Side-chain changes in a minibinder against a Frankiaceae Nudix hydrolase domain-containing protein

The target is a Nudix hydrolase domain-containing protein from Frankiaceae.

Target sequence: MRTPPLRKAARAVVLDPDQRVLLLHYDENDGFWASPGGGLEPGEDYPTAVLRELREELGAEKVDLSAQIAERSTHHPVGGLTVRQVEKYFLSRIAPGDIDPDRATQTDNIRSHRWWTLENLRTTRETVYPHGLSELVTWVLAEGPPEKPMILR

Starting binder sequence: MAEILALIAMQQSNAEEELNLSKADRATLRRLQARVRELKANPEQATYDQAIAILRDFKPILERNGADEMTDEVQSMIEQLQELKREAEAQ

Modelled complex:
Amino acid sequence: MRTPPLRKAARAVVLDPDQRVLLLHYDENDGFWASPGGGLEPGEDYPTAVLRELREELGAEKVDLSAQIAERSTHHPVGGLTVRQVEKYFLSRIAPGDIDPDRATQTDNIRSHRWWTLENLRTTRETVYPHGLSELVTWVLAEGPPEKPMILR
Amino acid sequence: MAEILALIAMQQSNAEEELNLSKADRATLRRLQARVRELKANPEQATYDQAIAILRDFKPILERNGADEMTDEVQSMIEQLQELKREAEAQ
């Protein structure tokens, strides 16, 4: 079996001052919520990609970008090709007043955004990616960013 | 097609960064990168055959430079694109 092509993606775990998590709602696959982010561009490093995606998807400019806190690897379709997608998750702090959906330039398939409390994340029946997000955020708030990124499934 | 072309561009960039290419191989890679940029300018007109051709010209660079994993990744892309082409023709 051949090695699927690698696709690198950068994601943000976005917290507001009330420790709510920002997720984007996508229309695909009966709708789901996911962390902001997307694939890296050629020659781009992960922090640059996170900031670019936050600007493009949310119109966010005042971003307190911190450390990588998690990583996830999955086989994933891109343009009909199966790729090995490696996603790195970065802690990001943004106040609700610092996002501007009217300024966002990449809104394809994005229906809306929502600030989720950790309780809502733990109890929701809606599909949320990444899996384990509430546990990750709960841990980071209690212990600070981990020395080694957590491996998500 | 735009997502496929972006993926090809990423594979080319990774090779350029990771491999110590000869002058000839670098020149060829740069020409292939330019070809991808041309297709990305109008991705709705790009075809599977054009993407496959670029990958077929790219693969020997990887092979000559001992990049076995990258070579396998590119071959996987070629095979998957060939399947997508067959599916499109069957409709």

All structures and effects on binding described here are computed, and none has been tested by experiment.

The first candidate combines Asp72Gln, Ser76Val and Glu79Gln in the binder's fourth helix, and is predicted to be neutral for binding. Asp72 and Glu79 both form salt bridges with target Arg2, and Asp72 also hydrogen-bonds to target Thr3. The uncharged glutamines give up these bonds, and binder Gln75 loses Arg2 as well. Val76 keeps the serine's contact with Arg2 and adds Thr3, which may offset the losses. The starting design stays.

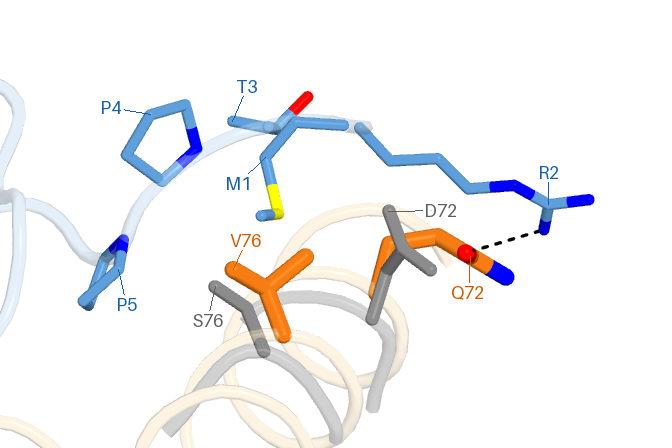
Ser76Val and Asp72Gln beside target Arg2, Thr3 and Pro5, with old side chains in gray, new ones in orange and target residues in blue. Here and below, any dashes link polar atoms that lie close in one sampled model; the discussion ignores those that don't recur across predictions.

Predicted affinity following Gln11His, in the first helix, turns out higher. The glutamine hydrogen-bonds to the backbone of target Leu6. Histidine keeps that bond and also rests against target Pro5 and Leu6, so its flat ring probably helps by adding close packing to an existing polar anchor. The gain comes even though binder Glu69 and Glu73 lose their salt bridges with target Arg84. His11 is carried forward.

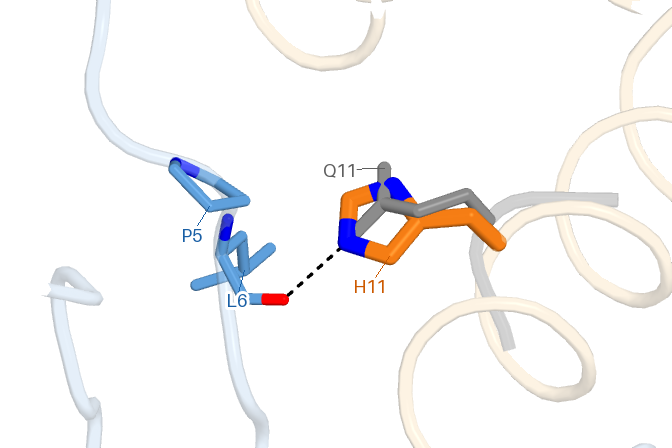
Gln11His with target Pro5 and Leu6.

The Asp72Glu candidate looks, in the model, about as good a binder as the best design so far. The longer acid keeps the salt bridge with target Arg2 but loses the packing and the hydrogen bonds to Thr3. Those close contacts therefore seem dispensable. Asp72 stays.

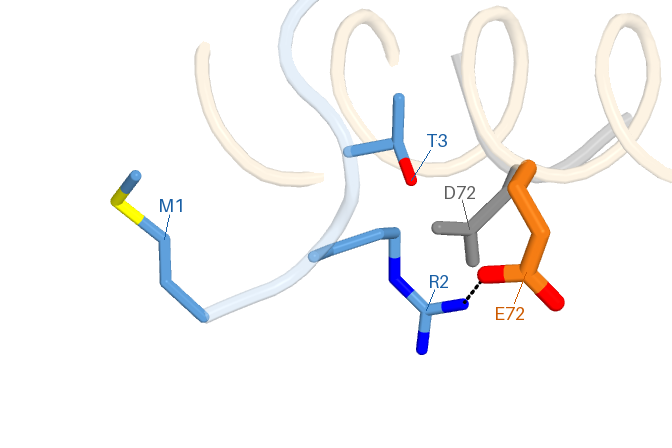
Asp72Glu with target Met1, Arg2 and Thr3.

Should Glu3Ala, Gln80Asp and Leu81Phe be adopted, the target is expected to be held far more weakly. The model finds no reliable placement for this binder, so only the old contacts offer clues. Binder Glu3 lies against target Val78 and Gly79 and hydrogen-bonds to the Gly79 backbone, which an alanine side chain cannot do. Binder Gln80 bonds to the backbone of target Thr82, and binder Leu81 touches the target's own Leu81. A shorter, charged aspartate and a bulkier phenylalanine could each disturb this patch. None is kept.

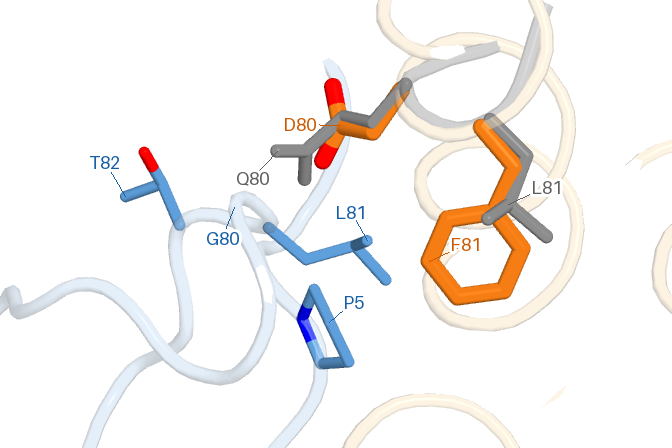
Gln80Asp and Leu81Phe, laid onto the earlier design's pose, with target Gly80, Leu81 and Thr82.

For Glu3Tyr, Glu79Trp and Gln80Leu, the model expects binding to fall sharply, and it cannot settle on a bound arrangement. Tryptophan cannot replace the salt bridge from Glu79 to target Arg2, leucine cannot hydrogen-bond to target Thr82, and tyrosine puts a large ring where Glu3 meets the target's Gly79 loop. Trading these polar groups for bulk or hydrophobicity may be the cause, and the set is dropped.

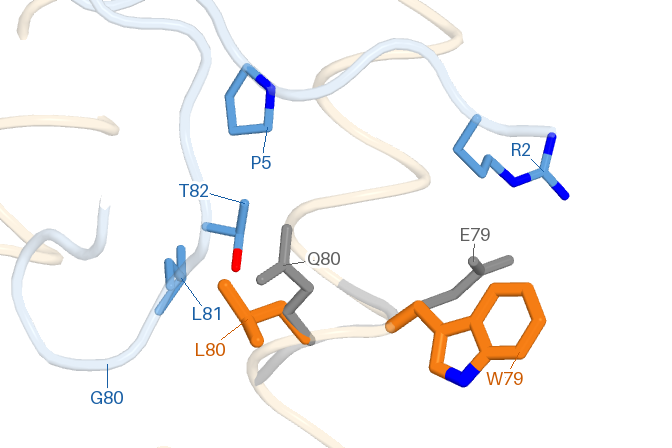
Gln80Leu and Glu79Trp, laid onto the earlier design's pose, with target Arg2, Leu81 and Thr82.

The computed verdict on Gln75Met, Met77Ile and Glu79Lys is a loss of binding. Met75 touches target Arg2 as the glutamine does. Binder Met77 spans target Pro5 and Leu81, whereas the shorter, branched isoleucine reaches only Pro5. Lys79 brings a positive charge near Arg2 and makes no lasting contact. Binder Asp72 and Leu7 also lose contacts, while Glu69 regains target Arg84. Charge reversal and reduced packing are both plausible causes. The His11 design remains the best so far.

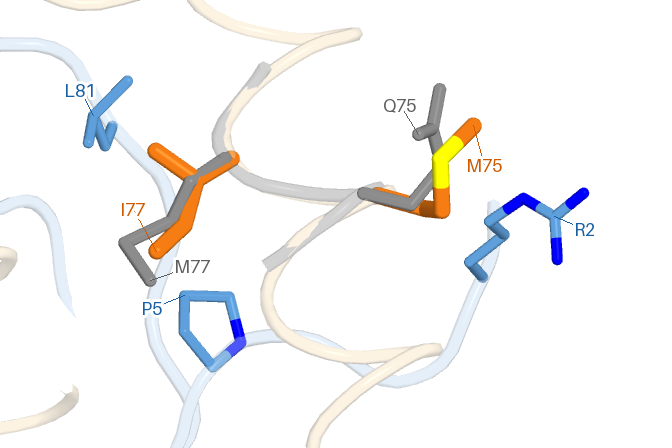
Met77Ile and Gln75Met with target Arg2, Pro5 and Leu81.

Introduced together, Glu3Phe, Leu7Thr and Glu73Asp are a large predicted setback. Phe3 touches more of the target, adding Arg7 and Leu81, but loses the hydrogen bond to Gly79. Binder Leu7 nestles among target Pro5, Arg7 and Val83, and the small threonine leaves them all, meeting only Leu81. Asp73 keeps the bond that Glu73 makes to the target's Leu6 backbone and gains a salt bridge with Arg84, but lets go of Thr3. Binder Ile4 and Asp72 lose contacts too. The new interactions apparently cannot make up for the old ones, and the changes are discarded.

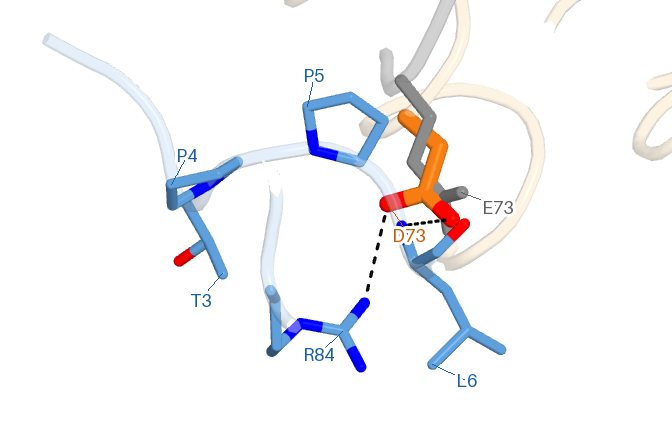
Glu73Asp with target Thr3, Pro5, Leu6 and Arg84.

With Ser13Pro, Glu73Leu and Gln80Ile, predicted affinity turns out much lower, and no dependable complex emerges. Binder Ser13 sits against target Pro42 and hydrogen-bonds to the Gly43 backbone, while Glu73 and Gln80 bond to the backbone of target Leu6 and Thr82. None of the new side chains can form such bonds, and proline may also distort the first helix. The candidate is set aside.

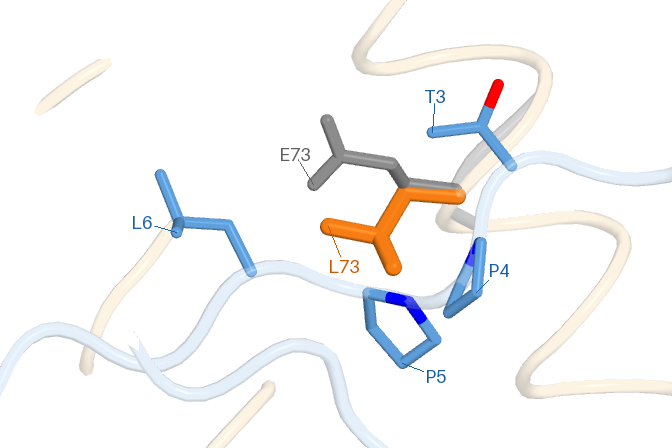
Glu73Leu, laid onto the earlier design's pose, with target Thr3, Pro4, Pro5 and Leu6.

The candidate with Glu73Gln alone is modeled as a worse binder than the best design so far. Glutamine keeps the contacts with target Thr3 and Pro5 and adds Pro4, but the hydrogen bond to the Leu6 backbone disappears. In this setting, that bond may be worth more than the extra packing. Glu73 stays.

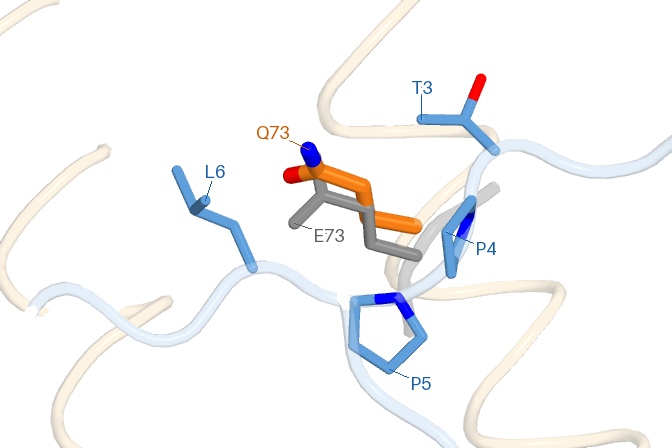
Glu73Gln with target Thr3, Pro4, Pro5 and Leu6.

With Met10Ile in place, the target is expected to be held about as tightly as before. In the best design so far, Met10 only grazes target Leu40 and Pro42, whereas isoleucine settles against Pro42. Elsewhere, binder Glu69 regains target Arg84, but Leu7 and Asp72 lose contacts. These shifts may cancel, and the change is not kept.

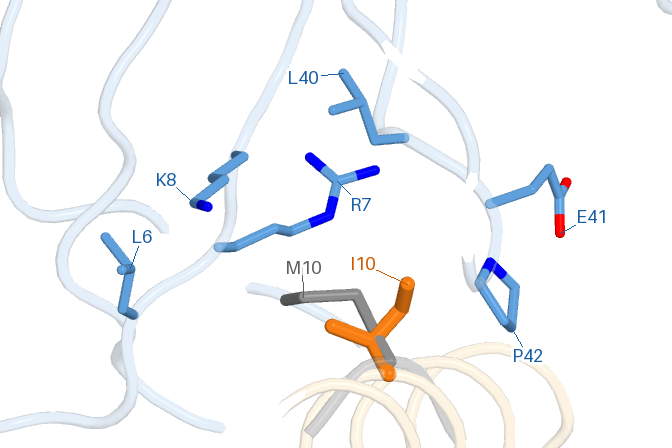
Met10Ile with target Leu40, Glu41 and Pro42.

For Leu81Ile in the binder, the model expects binding to hold. Both side chains touch the target's Leu81, suggesting that this hydrophobic contact accepts either shape at the same size. The leucine stays.

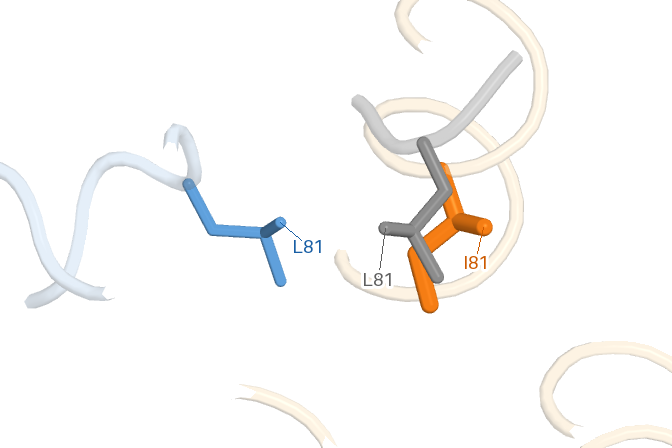
Binder Leu81Ile with target Leu81.

The prediction for Glu79Pro, Gln80His and Leu84Tyr is a large loss, with no trustworthy binding position. Proline removes a salt bridge to target Arg2 and is likely to disrupt the fourth helix. Histidine may not reproduce the glutamine's bond to target Thr82, and tyrosine may crowd the spot where binder Leu84 meets target Gly80. Their effects cannot be separated, and all are dropped.

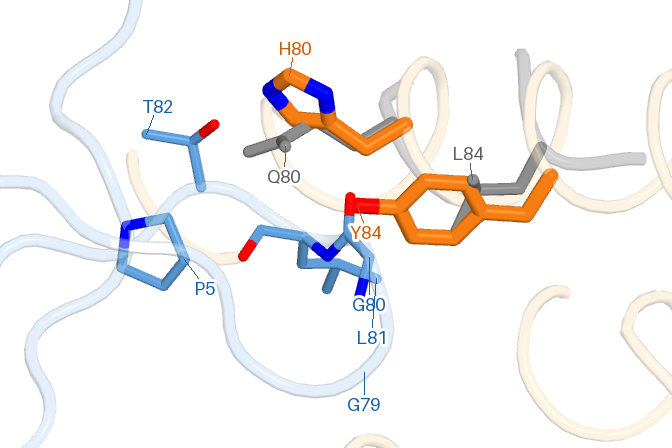
Leu84Tyr and Gln80His, laid onto the earlier design's pose, with target Gly79, Gly80, Leu81 and Thr82.

Made together, Ile4Gln, Asp72Ala and Leu84Glu are a major setback in the model, which cannot place the binder with confidence. Binder Ile4 covers target Gly79 and Leu81, and binder Leu84 covers Gly80. Polar replacements probably suit this uncharged loop and strand poorly. Alanine also removes the bonds from Asp72 to target Arg2 and Thr3, though the first candidate loses these without a net cost. The set is not adopted.

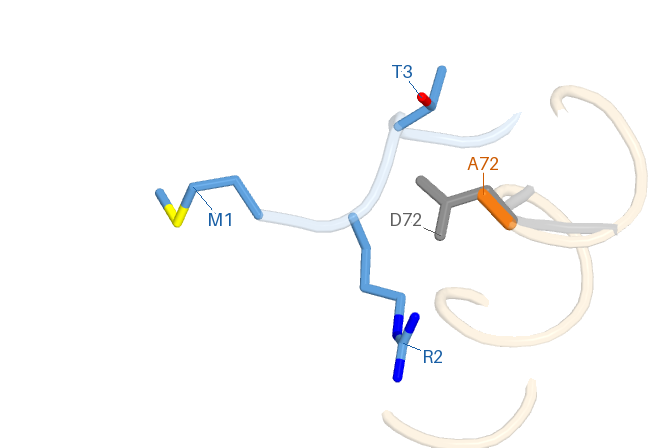
Asp72Ala, laid onto the earlier design's pose, with target Met1, Arg2 and Thr3.

Computed affinity following Leu7Glu, Asp72Tyr and Gln80Ile is far lower, and the bound geometry is uncertain. Glu7 would bring a charge against the hydrophobic target residues Pro5 and Val83, even with Arg7 nearby. Tyr72 gives up the salt bridge with target Arg2, and Ile80 the hydrogen bond to target Thr82. Any of these could contribute, and none is retained.

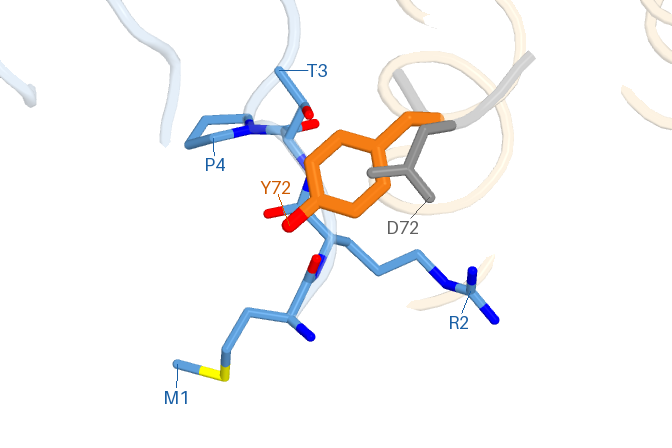
Asp72Tyr, laid onto the earlier design's pose, with target Arg2, Thr3 and Pro4.

The candidate with Met10Val, Glu73Gln and Ala88Lys is predicted to be a better binder than the best design so far. Compact Val10 sits against target Glu41 and Pro42, replacing the methionine's glancing contact. Gln73 touches target Thr3 and Pro5 and this time keeps the hydrogen bond to the Leu6 backbone. Position 88 has no stable target contact as either alanine or lysine. Binder Asp72 loses a hydrogen bond to target Thr3, and Met77 loses target Leu81. Since Glu73Gln alone is unfavorable and Met10Ile is neutral, the contacts do not fully explain the gain, and no single change can take the credit. All three are carried forward.

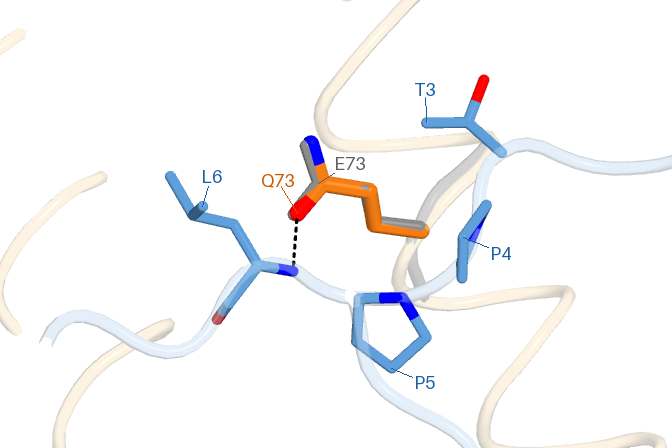
Glu73Gln with target Thr3, Pro5 and Leu6.

Should Leu7Lys, Ser76His and Glu79Arg be added, the model expects a far weaker hold on the target and offers no convincing complex. Lysine replaces the leucine that lies against target Pro5 and Arg7. Histidine crowds the serine's place beside target Arg2, and arginine replaces that residue's acidic partner. Repulsion from the two target arginines is a plausible cause. These changes are rejected.

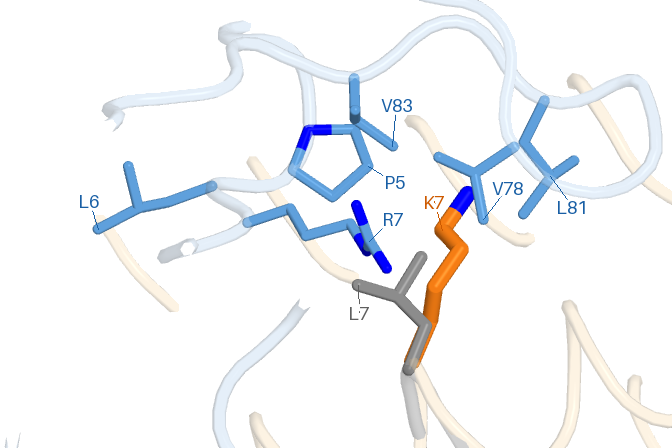
Leu7Lys, laid onto the earlier design's pose, with target Pro5, Arg7 and Val83.

The best design overall carries Met10Val, Gln11His, Glu73Gln and Ala88Lys. It is predicted to bind far better than the starting design, and its interface is modeled with confidence.

Final binder sequence: MAEILALIAVHQSNAEEELNLSKADRATLRRLQARVRELKANPEQATYDQAIAILRDFKPILERNGADEMTDQVQSMIEQLQELKREKEAQ

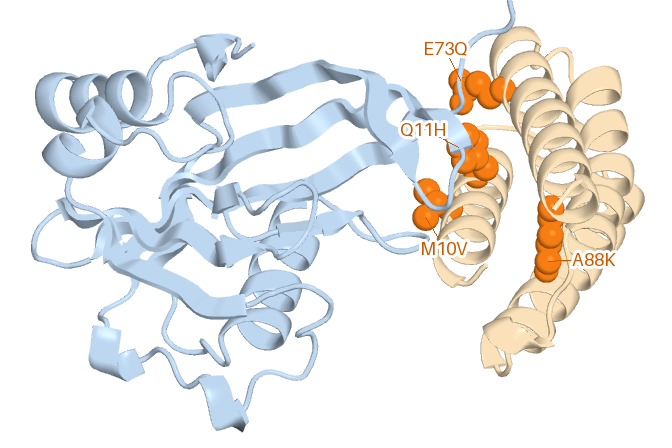
The whole final complex, with the target in pale blue, the binder in pale orange and the side chains that differ from the start as orange spheres.

The predictions favor a binder whose first and fourth helices combine snug packing with hydrogen bonds to the target's backbone. The clearest preference is histidine at binder position 11, against target Pro5 and bonded to Leu6. Binder Glu3, Ser13, Gln73 and Gln80 supply further backbone bonds, to target Gly79, Gly43, Leu6 and Thr82 respectively, with Gln73 favored only alongside Val10 and Lys88. Hydrophobic side chains of moderate size suit the rest: binder Leu7 and Met77 at target Pro5, Val10 at Pro42, and Ile4, Leu84 and leucine or isoleucine at position 81 along target Gly79 to Leu81. Near target Arg2, aspartate or glutamate serves at binder position 72 and glutamate at 79, although these salt bridges can be given up when Val76 is present. Salt bridges to target Arg84 appear unnecessary.

The predictions argue against positive charge facing target Arg2 or Arg7, polar or charged replacements for binder Ile4, Leu7 and Leu84, prolines in the contacting helices, and the loss of binder Glu3 or Gln80. These warnings come from changes made in groups, so they are less certain for any one position.